# Reading an antibody interface on a DUF2795 protein

The starting design is an antibody Fv set against a DUF2795 domain-containing protein from Halobacteria.

Target: MSDEDEEEPAVTLGDRTPVEGAPLARVTSRLTWPKEKSEVDRLEGDSTIRTPDGPRELSAVLEEVDETYFQRRQEFETHVREVIGTGPIPTADE

Starting design: VH: QITLKESGPTLVKPTQTLTLTCTVSGFSLTDYDIHWIRQPPGKALEWLGVIFLYGDKDYNAAFMSRLTITKDNSKNQVVLTMNNMDPVDTATYYCARESEFSPAFDYWGQGTLVTVSS VL: DIQMTQSPSSLSASVGDRVTITCKASQDLYEGLAWYQQKPGKAPKLLIYDGIFRQTGVPDRFSGSGYGTDFTFTISSLQPEDIATYFCQQQYDSPFTFGQGTKLEIK

Predicted structure:
Amino acid sequence: MSDEDEEEPAVTLGDRTPVEGAPLARVTSRLTWPKEKSEVDRLEGDSTIRTPDGPRELSAVLEEVDETYFQRRQEFETHVREVIGTGPIPTADE
Amino acid sequence: QITLKESGPTLVKPTQTLTLTCTVSGFSLTDYDIHWIRQPPGKALEWLGVIFLYGDKDYNAAFMSRLTITKDNSKNQVVLTMNNMDPVDTATYYCARESEFSPAFDYWGQGTLVTVSS
Amino acid sequence: DIQMTQSPSSLSASVGDRVTITCKASQDLYEGLAWYQQKPGKAPKLLIYDGIFRQTGVPDRFSGSGYGTDFTFTISSLQPEDIATYFCQQQYDSPFTFGQGTKLEIK
């Protein structure tokens, strides 16, 4: 009898609890450009962003970004993603 | 309870200026960005612009020459002003809140239909 | 402006069917796509954000997948109350453009 052996699905789609923090786009979409790194840090440095490796404070990420001035949002995000990585954010336990 | 509600005139003559007010409740305008979106009858939604929690604005380039968004945090009001209205501007106008977790719009007002005709 | 190509534009299906709607972006959005449901005379309702996450209170039959430029929205078992128009929206860069919508009807 069969308390058994149910195979779990390999992947579950669409049933995701957000992990801690917001995606980088949430932070950058509410800023205007061009902008200095120091101003981004002043406005959003305390924000927690979701990364493929877990949540990180934006201020700490910005310390690893060498560029100090960004003409466009995508330019800023490119430099940040070089630090935090790219790709889908893992869901909790799935 | 989080709510947004659009109010203002429902009929505007061509060339007149439209002023719509979004009144919010259940959250602070110092914590959330507010977007304006419109939907012409039977057509897709069009993003008009945003006022950020910090007070800066970003407008759709197609409208930015005649569009102004302002807010009064203490009154819980966001105001859309659109100059030089034309019959093609007939649409339902919505205000919406950007989510805490995502740039997606998690709460919308019910919308107000604005008709532009002689 | 980022173009959003949503397909199909309309769809008719039976209760219990699996329904799939797609959106393709003209450039990389990363995770920056949302799905909305809009019933006649009502404001849109957020169903899926960041491509894959279900908004609070949205039934389990609604799901999203995708990353980058190709995104899919699925209703696993269609219910009568799911009659609506469904829209994707890119959330990556202004103007934050919407797909043209998919009108879903029940046979």
């Amino acid at each position: 009898m069969s308390d058994e052996d149910e195979e779990e699905p390999a992947v579950t789609l669409g049933d995701r609890t957000p992990v801690e923090g917001a995606p980088l786009a949430r932070v950058t979409s509410r800023l205007t450009w061009p902008k200095e790194k120091s101003e981004v840090d002043r406005l959003e440095g305390d924000s927690t962003i979701r990364t493929p490796d877990g949540p990180r404070e934006l201020s700490a990420v910005l310390e690893e970004v060498d560029e100090t001035y960004f003409q466009r949002r995508q330019e800023f995000e490119t430099h940040v993603r070089e630090v935090i990585g790219t790709g889908p954010i893992p869901t909790a336990d799935e | 309870q989080i709510t947004l509600k659009e109010s203002g005139p429902t009929l505007v003559k061509p060339t007149q200026t439209l002023t719509l007010t979004c009144t919010v409740s259940g959250f602070s305008l110092t914590d959330y960005d507010i977007h304006w979106i419109r939907q012409p009858p039977g057509k897709a939604l069009e993003w008009l612009g945003v006022i950020f929690l910090y007070g800066d604005k970003d407008y759709n380039a197609a409208f930015m020459s005649r569009l102004t968004i302002t807010k009064d945090n203490s009154k819980n009001q966001v105001v859309l002003t659109m100059n030089n209205m034309d019959p093609v501007d007939t649409a339902t106008y919505y205000c919406a809140r950007e989510s805490e977790f995502s740039p997606a719009f998690d709460y919308w007002g019910q919308g107000t239909l604005v008709t532009v005709s002689s | 402006d980022i173009q959003m190509t949503q397909s199909p534009s309309s769809l008719s299906a039976s209760v219990g069917d699996r329904v799939t709607i797609t959106c393709k972006a003209s450039q990389d959005l990363y995770e920056g796509l949302a799905w909305y449901q809009q019933k006649p005379g009502k404001a849109p309702k957020l169903l899926i954000y960041d491509g894959i996450f279900r908004q609070t209170g949205v039934p389990d039959r609604f799901s999203g997948s995708g990353y980058g430029t190709d995104f899919t929205f699925t209703i696993s078992s269609l219910q009568p109350e799911d009659i609506a128009t469904y829209f994707c929206q890119q959330q990556y860069d202004s103007p934050f453009t919407f797909g043209q919508g998919t009108k879903l009807e029940i046979k």

All structures and binding outcomes here are computed, not measured. Binder residues carry H: (heavy) or L: (light), and target residues have no prefix. Numbering runs sequentially along each chain.

The heavy chain covers an arginine-bearing target helix. H:Pro103 rests on Ala25 and Arg26, H:Glu98 pairs with Arg26, and H:Phe52 and H:Leu53 lie against Arg30. Nearby, H:Tyr54 hydrogen-bonds to Glu44 and the Leu43 backbone. The light chain meets another helix, from Arg73 to Arg81, through CDR-L1 and CDR-L3, while CDR-L2 lies along the stretch from Asp15 to Pro23.

Each variant is built on and compared with the working design, the best so far.

## 1. What does H:L53D + L:Y30D do?

Prediction: Predicted affinity holds about level, and neither swap is kept.

H:Leu53 and L:Tyr30 lie against Arg30 and Arg81 respectively, and the aspartates turn both contacts into salt bridges. H:Asp33 also pairs with Arg30, but H:Tyr54 loses its hydrogen bonds to Leu43 and Glu44. The new charge pairs may only repay the lost packing and bonds.

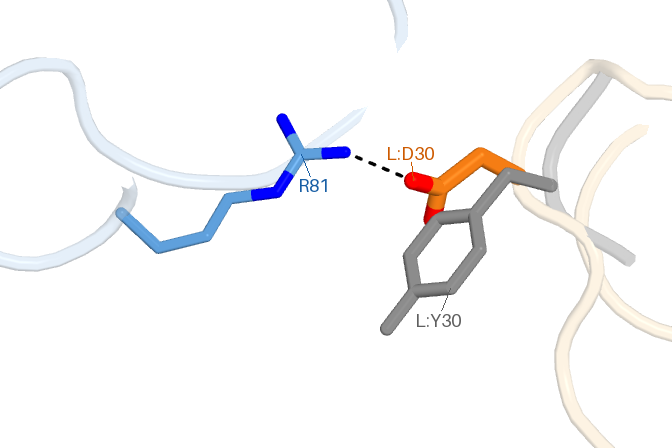
L:Y30D beside Arg81, with the old side chain gray, the new one orange and the target blue. In every panel, a dashed line is a polar contact in that particular model; the description keeps to bonds found in a majority of the models.

## 2. How does H:F52S + H:E100R fare?

Prediction: The variant is predicted to bind about as well, so the starting design stays.

H:Phe52 covers Ser29, Arg30 and Thr32, whereas serine only grazes Arg30. H:Arg100 puts a positive charge near Arg26 yet keeps the hydrogen bond to it, which uses the binder's backbone. Neither original side chain seems essential.

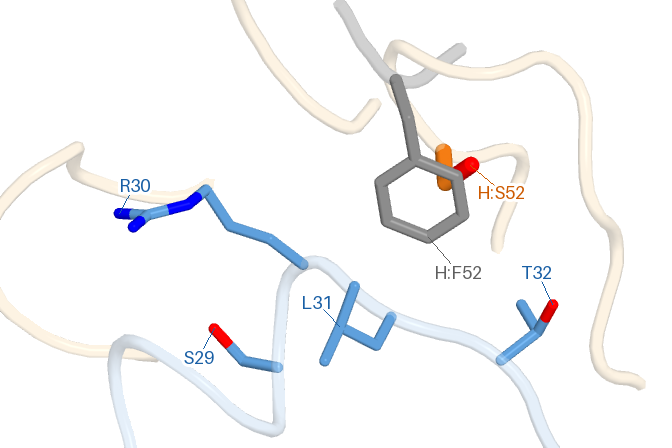
H:F52S with Ser29, Arg30, Leu31 and Thr32.

## 3. What follows from L:I52E + L:F53D?

Prediction: Predicted affinity falls, and both swaps are dropped.

L:Ile52 rests on Arg16, and L:Phe53 on Arg16, Thr17, Pro18 and Thr91. With two acids there, the binder cannot be placed reliably. A nearby arginine may make negative charge look attractive, but these carboxylates probably cannot replace the nonpolar packing.

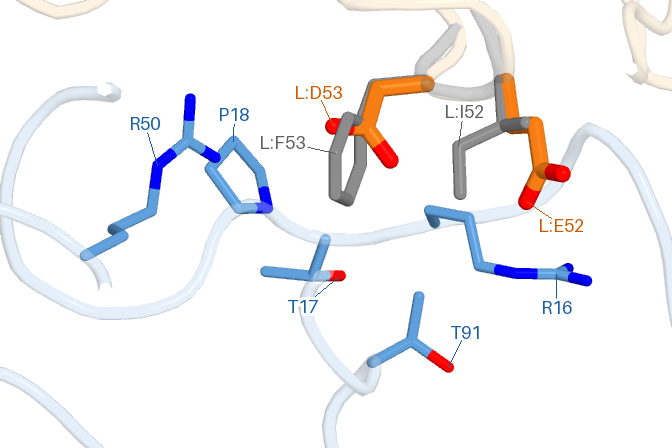
L:I52E + L:F53D overlaid on the earlier pose, near Arg16, Thr17, Pro18 and Thr91.

## 4. What happens with L:Q55L + L:F96Y?

Prediction: This variant is predicted to bind better and becomes the working design.

Neither L:Gln55 nor its leucine replacement holds a steady target contact. L:Phe96 brushes Ser29 and Arg73, and tyrosine brushes only Ser29. The pose shifts, moving L:Phe53 off Arg16 and onto hydrophobic Leu13 and Ile89, while H:Glu98 loses its salt bridge to Arg26. The swapped residues' own contacts do not explain the gain, which may be indirect.

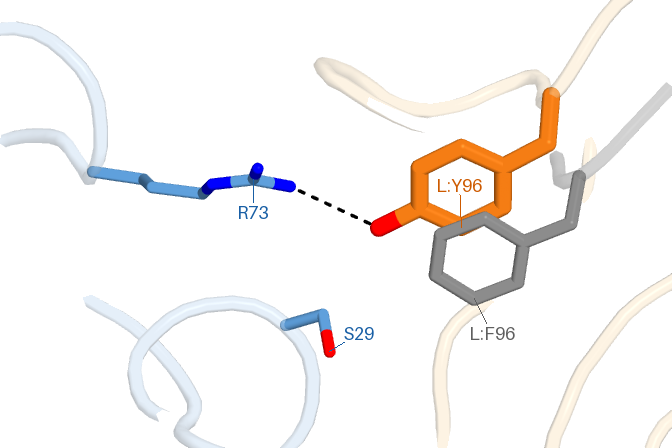
L:F96Y with Ser29 and Arg73.

## 5. What does H:F52M + H:S102W + L:Y96A do?

Prediction: Predicted affinity falls sharply, and the variant is set aside.

In the working design, H:Phe52 leans on Arg30, H:Ser102 skims Pro23 and Arg26, and L:Tyr96 skims Ser29. The variant has no dependable pose. Tryptophan may crowd a small space and alanine may leave a gap, but the effects cannot be separated.

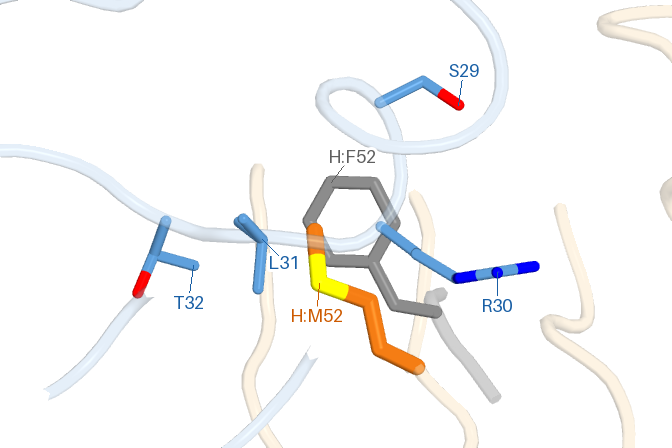
H:F52M with Ser29, Arg30, Leu31 and Thr32.

## 6. How does H:Y54A + H:S102Q fare?

Prediction: The pair is predicted to bind far worse and is not kept.

Alanine removes both the ring that rests on Leu43 and the hydroxyl available to Glu44 and the Leu43 backbone. Glutamine adds bulk where H:Ser102 lightly meets Pro23 and Arg26. Either could explain why no convincing pose emerges.

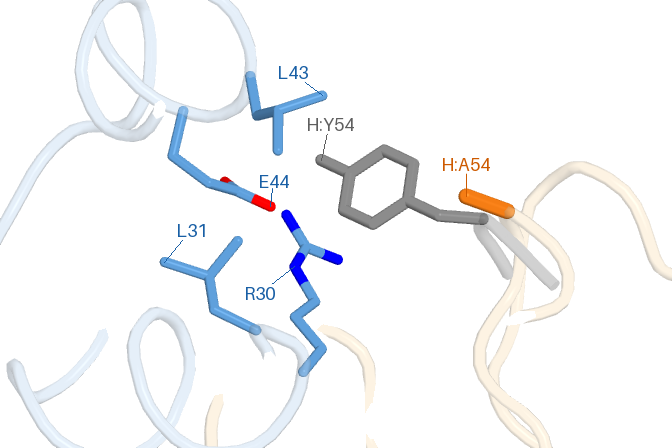
H:Y54A overlaid on the earlier pose, near Arg30, Leu31, Leu43 and Glu44.

## 7. What follows from H:Y54D + L:Y30R + L:Y96D?

Prediction: Predicted affinity falls, leaving the working design unchanged.

The binder takes a different pose in which two positions trade partners. H:Asp54 pairs with Arg81, formerly the contact of L:Tyr30, while L:Arg30 takes over Leu43 and Glu44 from H:Tyr54. L:Asp96 pairs with Arg26, where tyrosine only grazed Ser29. Every new charge finds a salt bridge, apparently without making up for the original fit.

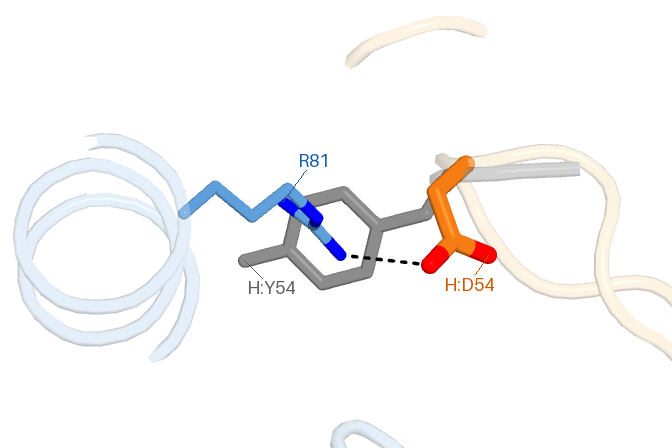
H:Y54D beside Arg81, with the old binder overlaid on the new pose.

## 8. What happens with L:L55K + L:Y92W?

Prediction: The variant is predicted to bind worse and is dropped.

L:Trp92 keeps the backbone hydrogen bond to Arg73 and adds one to Gln74, but loses tyrosine's hydrogen bond to Glu77. In the shifted pose, L:Phe53 leaves Ile89 and meets Thr91. L:Lys55, like leucine, has no stable target contact, so any effect from it is probably indirect.

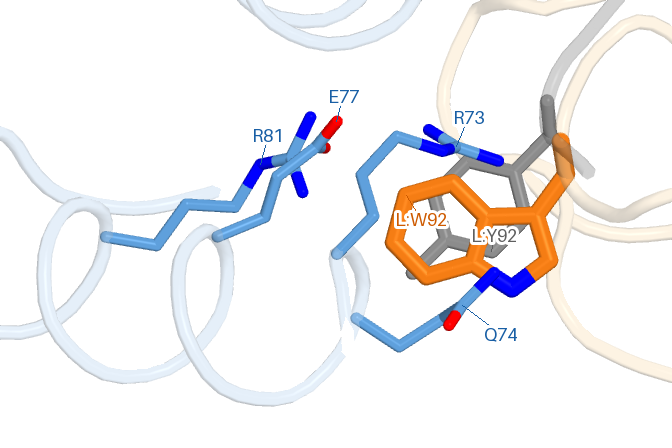
L:Y92W with Arg73, Gln74, Glu77 and Arg81.

## 9. What does L:F53I + L:Y96F do?

Prediction: Predicted affinity falls steeply, so neither swap carries forward.

L:Ile53 keeps phenylalanine's contacts with Leu13 and Val19 but no longer reaches Ile89. L:Phe96 lacks tyrosine's hydroxyl and grazes Arg73 as well as Ser29. Both swaps may matter, though such modest contact changes do not explain so large a loss.

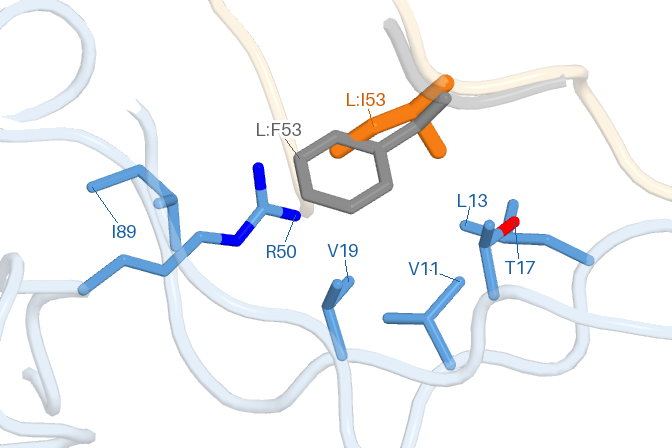
L:F53I with Leu13, Val19, Ile89 and neighboring target residues.

## 10. How does H:D33N + H:I34V + L:Y92E fare?

Prediction: Predicted affinity rises, and all three swaps enter the working design.

H:Asp33 hardly reaches Arg30, whereas asparagine, whose amide can donate a hydrogen bond, engages the Ser29 backbone. L:Glu92 gives up tyrosine's hydrogen bond and packing with Glu77 for a salt bridge to Arg81, which may offset having two acids close together. H:Val34, like isoleucine, makes no steady contact. The pose shifts, and the backbone bonds from H:Ser99 to Arg26 and H:Phe101 to Arg50 disappear. No single swap can take the credit.

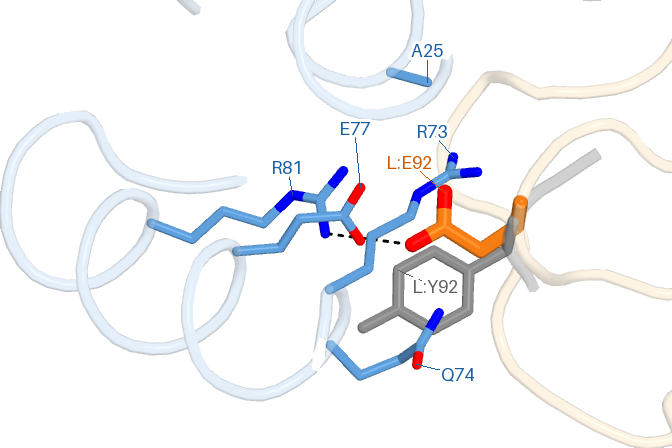
L:Y92E with Arg73, Gln74, Glu77 and Arg81.

## 11. What follows from H:P103N + L:E31M?

Prediction: This variant is predicted to bind much worse and is discarded.

H:Pro103 sits against Ala25, Arg26 and Ser29, and L:Glu31 against Pro23. After the swaps, the placement is uncertain. Proline's rigid ring may shape CDR-H3 to the helix in a way asparagine cannot, and losing the glutamate may also contribute.

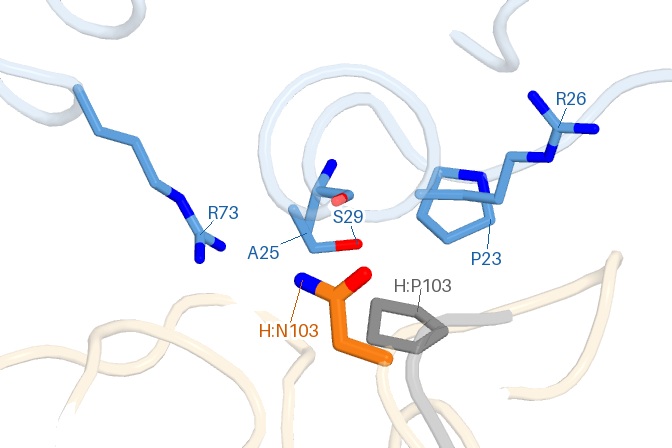
H:P103N overlaid on the earlier pose, near Pro23, Ala25, Arg26 and Ser29.

## 12. What happens with H:N33P + L:Y30D + L:E92Y?

Prediction: There is a large fall in predicted affinity, and the working design stands.

No reliable pose is found. Proline lacks the amide of H:Asn33, which bonds to Ser29. Aspartate removes the L:Tyr30 ring from Arg81 and Thr86, and tyrosine cannot keep the L:Glu92 salt bridge to Arg81. Disturbing both chains' contacts at once plausibly accounts for the loss.

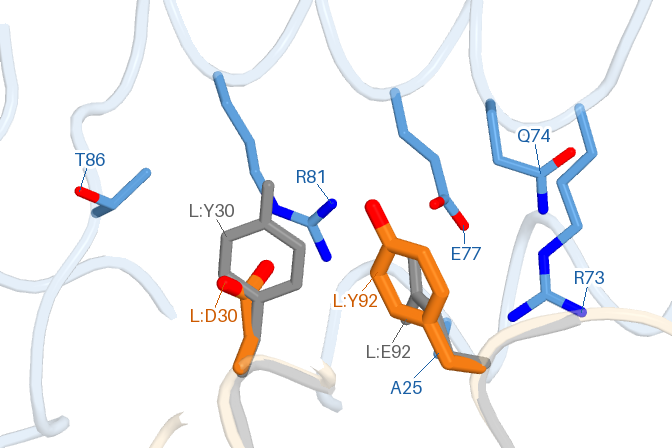
L:Y30D + L:E92Y overlaid on the earlier pose, near Arg73, Glu77, Arg81 and Thr86.

## 13. What does L:E31L + L:I52D do?

Prediction: The pair is predicted to bind far worse, so it is left behind.

Beforehand, L:Glu31 touches Pro23, and L:Ile52 holds Arg16 through packing and a backbone hydrogen bond. The variant settles into no trustworthy pose. This echoes variant 3, with an acid replacing L:Ile52, and variant 11, with a nonpolar residue replacing L:Glu31, but neither swap is tested alone.

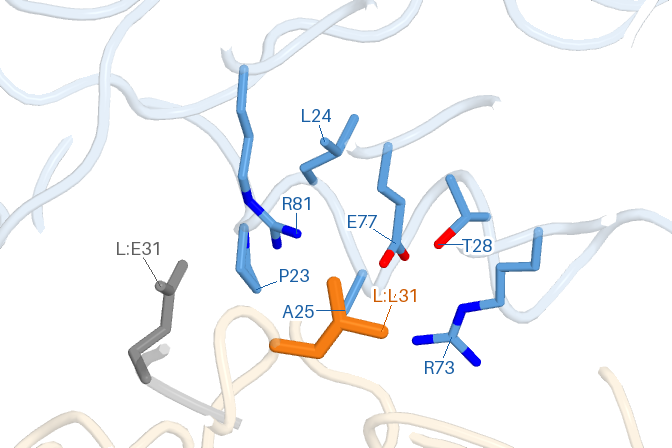
L:E31L overlaid on the earlier pose, near Pro23, Ala25, Glu77 and Arg81.

## 14. How does H:K57R + L:Q91L fare?

Prediction: Predicted affinity falls a long way, and both swaps are dropped.

H:Arg57 loses lysine's faint contact with Thr32, while L:Leu91 keeps glutamine's backbone bond to Arg73. The larger changes come elsewhere as the pose shifts: L:Glu92 loses its salt bridge to Arg81, L:Tyr96 its hydrogen bond to Arg73, and L:Tyr67 its packing against Pro88. The original side chains may help position the binding loops.

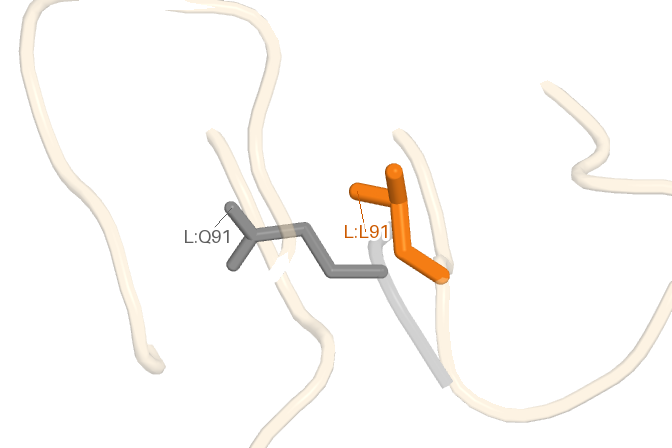
L:Q91L, with no target residue near enough to draw.

## 15. What follows from H:Y54F + H:S102G?

Prediction: The variant is predicted to bind much worse and is not adopted.

Phenylalanine lacks only tyrosine's hydroxyl, yet loses the contacts with Leu43 and Glu44. H:Gly102, like serine, only skims the target, though it may loosen the loop. The pose shifts, and H:Asn33, H:Phe52 and H:Leu53 let go of Ser29, Leu31 and Arg30 respectively. The hydroxyl may anchor this whole region, although glycine could share the blame.

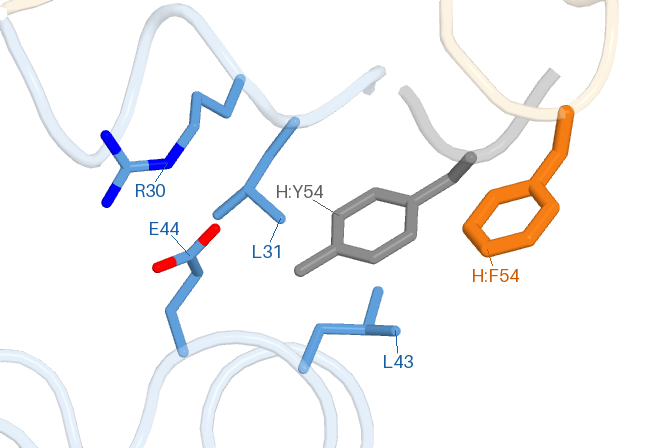
H:Y54F with Arg30, Leu31, Leu43 and Glu44.

## 16. What happens with H:F52Y + L:I52H + L:E92Y?

Prediction: Predicted affinity falls heavily, and the working design stays.

H:Tyr52 keeps Arg30 and Thr32 but loses Leu31. L:His52 gives up isoleucine's hold on Arg16 and merely brushes Ile89 and Glu94. L:Tyr92 loses the salt bridge to Arg81. In the shifted pose, L:Glu31 pairs with that arginine but leaves Pro23, and L:Tyr30 leaves Thr86. The replacement bridge seems insufficient to cover these scattered losses.

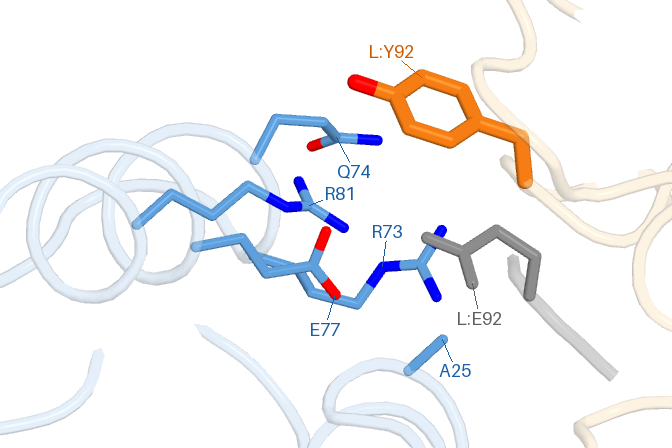
L:E92Y with Arg73, Gln74, Glu77 and Arg81.

## 17. What does H:D31S + H:F52L do?

Prediction: The variant is predicted to bind better, and both swaps are kept.

H:Ser31 loses aspartate's backbone hydrogen bond to Arg30, and H:Leu52 retains Arg30 and Leu31 but not Thr32. As the pose shifts, H:Tyr54 settles against Arg30 and L:Asp93 forms a salt bridge with Arg73, while L:Gln91 loses its backbone bond to Arg73. The smaller side chains may let other residues seat better.

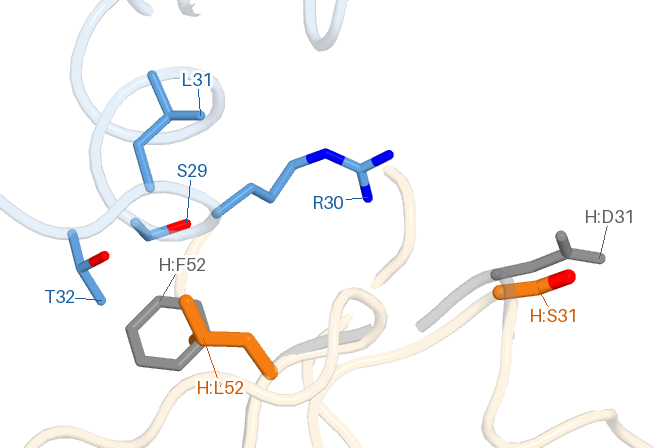
H:D31S + H:F52L with Ser29, Arg30, Leu31 and Thr32.

## The final design

Variant 17 is the best overall. It has a confidently modelled interface and is predicted to bind far better than the start. It carries H:D31S + H:D33N + H:I34V + H:F52L + L:Q55L + L:Y92E + L:F96Y.

Final design: VH: QITLKESGPTLVKPTQTLTLTCTVSGFSLTSYNVHWIRQPPGKALEWLGVILLYGDKDYNAAFMSRLTITKDNSKNQVVLTMNNMDPVDTATYYCARESEFSPAFDYWGQGTLVTVSS VL: DIQMTQSPSSLSASVGDRVTITCKASQDLYEGLAWYQQKPGKAPKLLIYDGIFRLTGVPDRFSGSGYGTDFTFTISSLQPEDIATYFCQQQEDSPYTFGQGTKLEIK

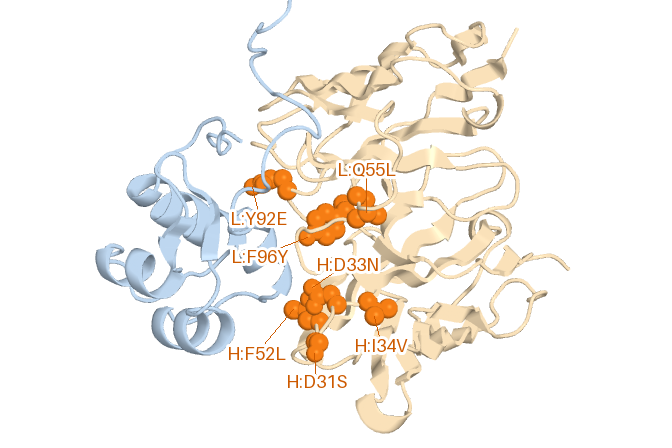
The final complex, with the target pale blue, the binder pale orange and side chains that differ from the start as orange spheres.

## What this target wants

Because swaps always come in groups, these preferences are inferences.

On the heavy chain, the predictions favor tyrosine at H:54, with a ring for packing and a hydroxyl for Glu44 and the Leu43 backbone. Around the stretch from Ala25 to Leu31, they favor an amide at H:33, proline at H:103, and leucines at H:52 and H:53. Those last two positions appear more tolerant, since serine and aspartate respectively occur in variants with little change in predicted affinity.

On the light chain, they favor acids that meet arginines: L:Asp50 with Arg50, L:Glu92 with Arg81, and L:Asp93 with Arg73. Tyrosines complete the surface, with L:Tyr30 against Arg81 and Thr86, L:Tyr67 against Gly87 and Pro88, and L:Tyr96 hydrogen-bonded to Arg73.

The predictions discourage replacing H:Tyr54 or H:Pro103, making L:Glu31 nonpolar, or putting acids at L:52 and L:53. They also suggest caution at H:Ser102 and L:Gln91, despite their sparse contacts. Above all, they favor new salt bridges that fit alongside the existing packing and hydrogen bonds, because added charge pairs alone do not reliably raise predicted affinity.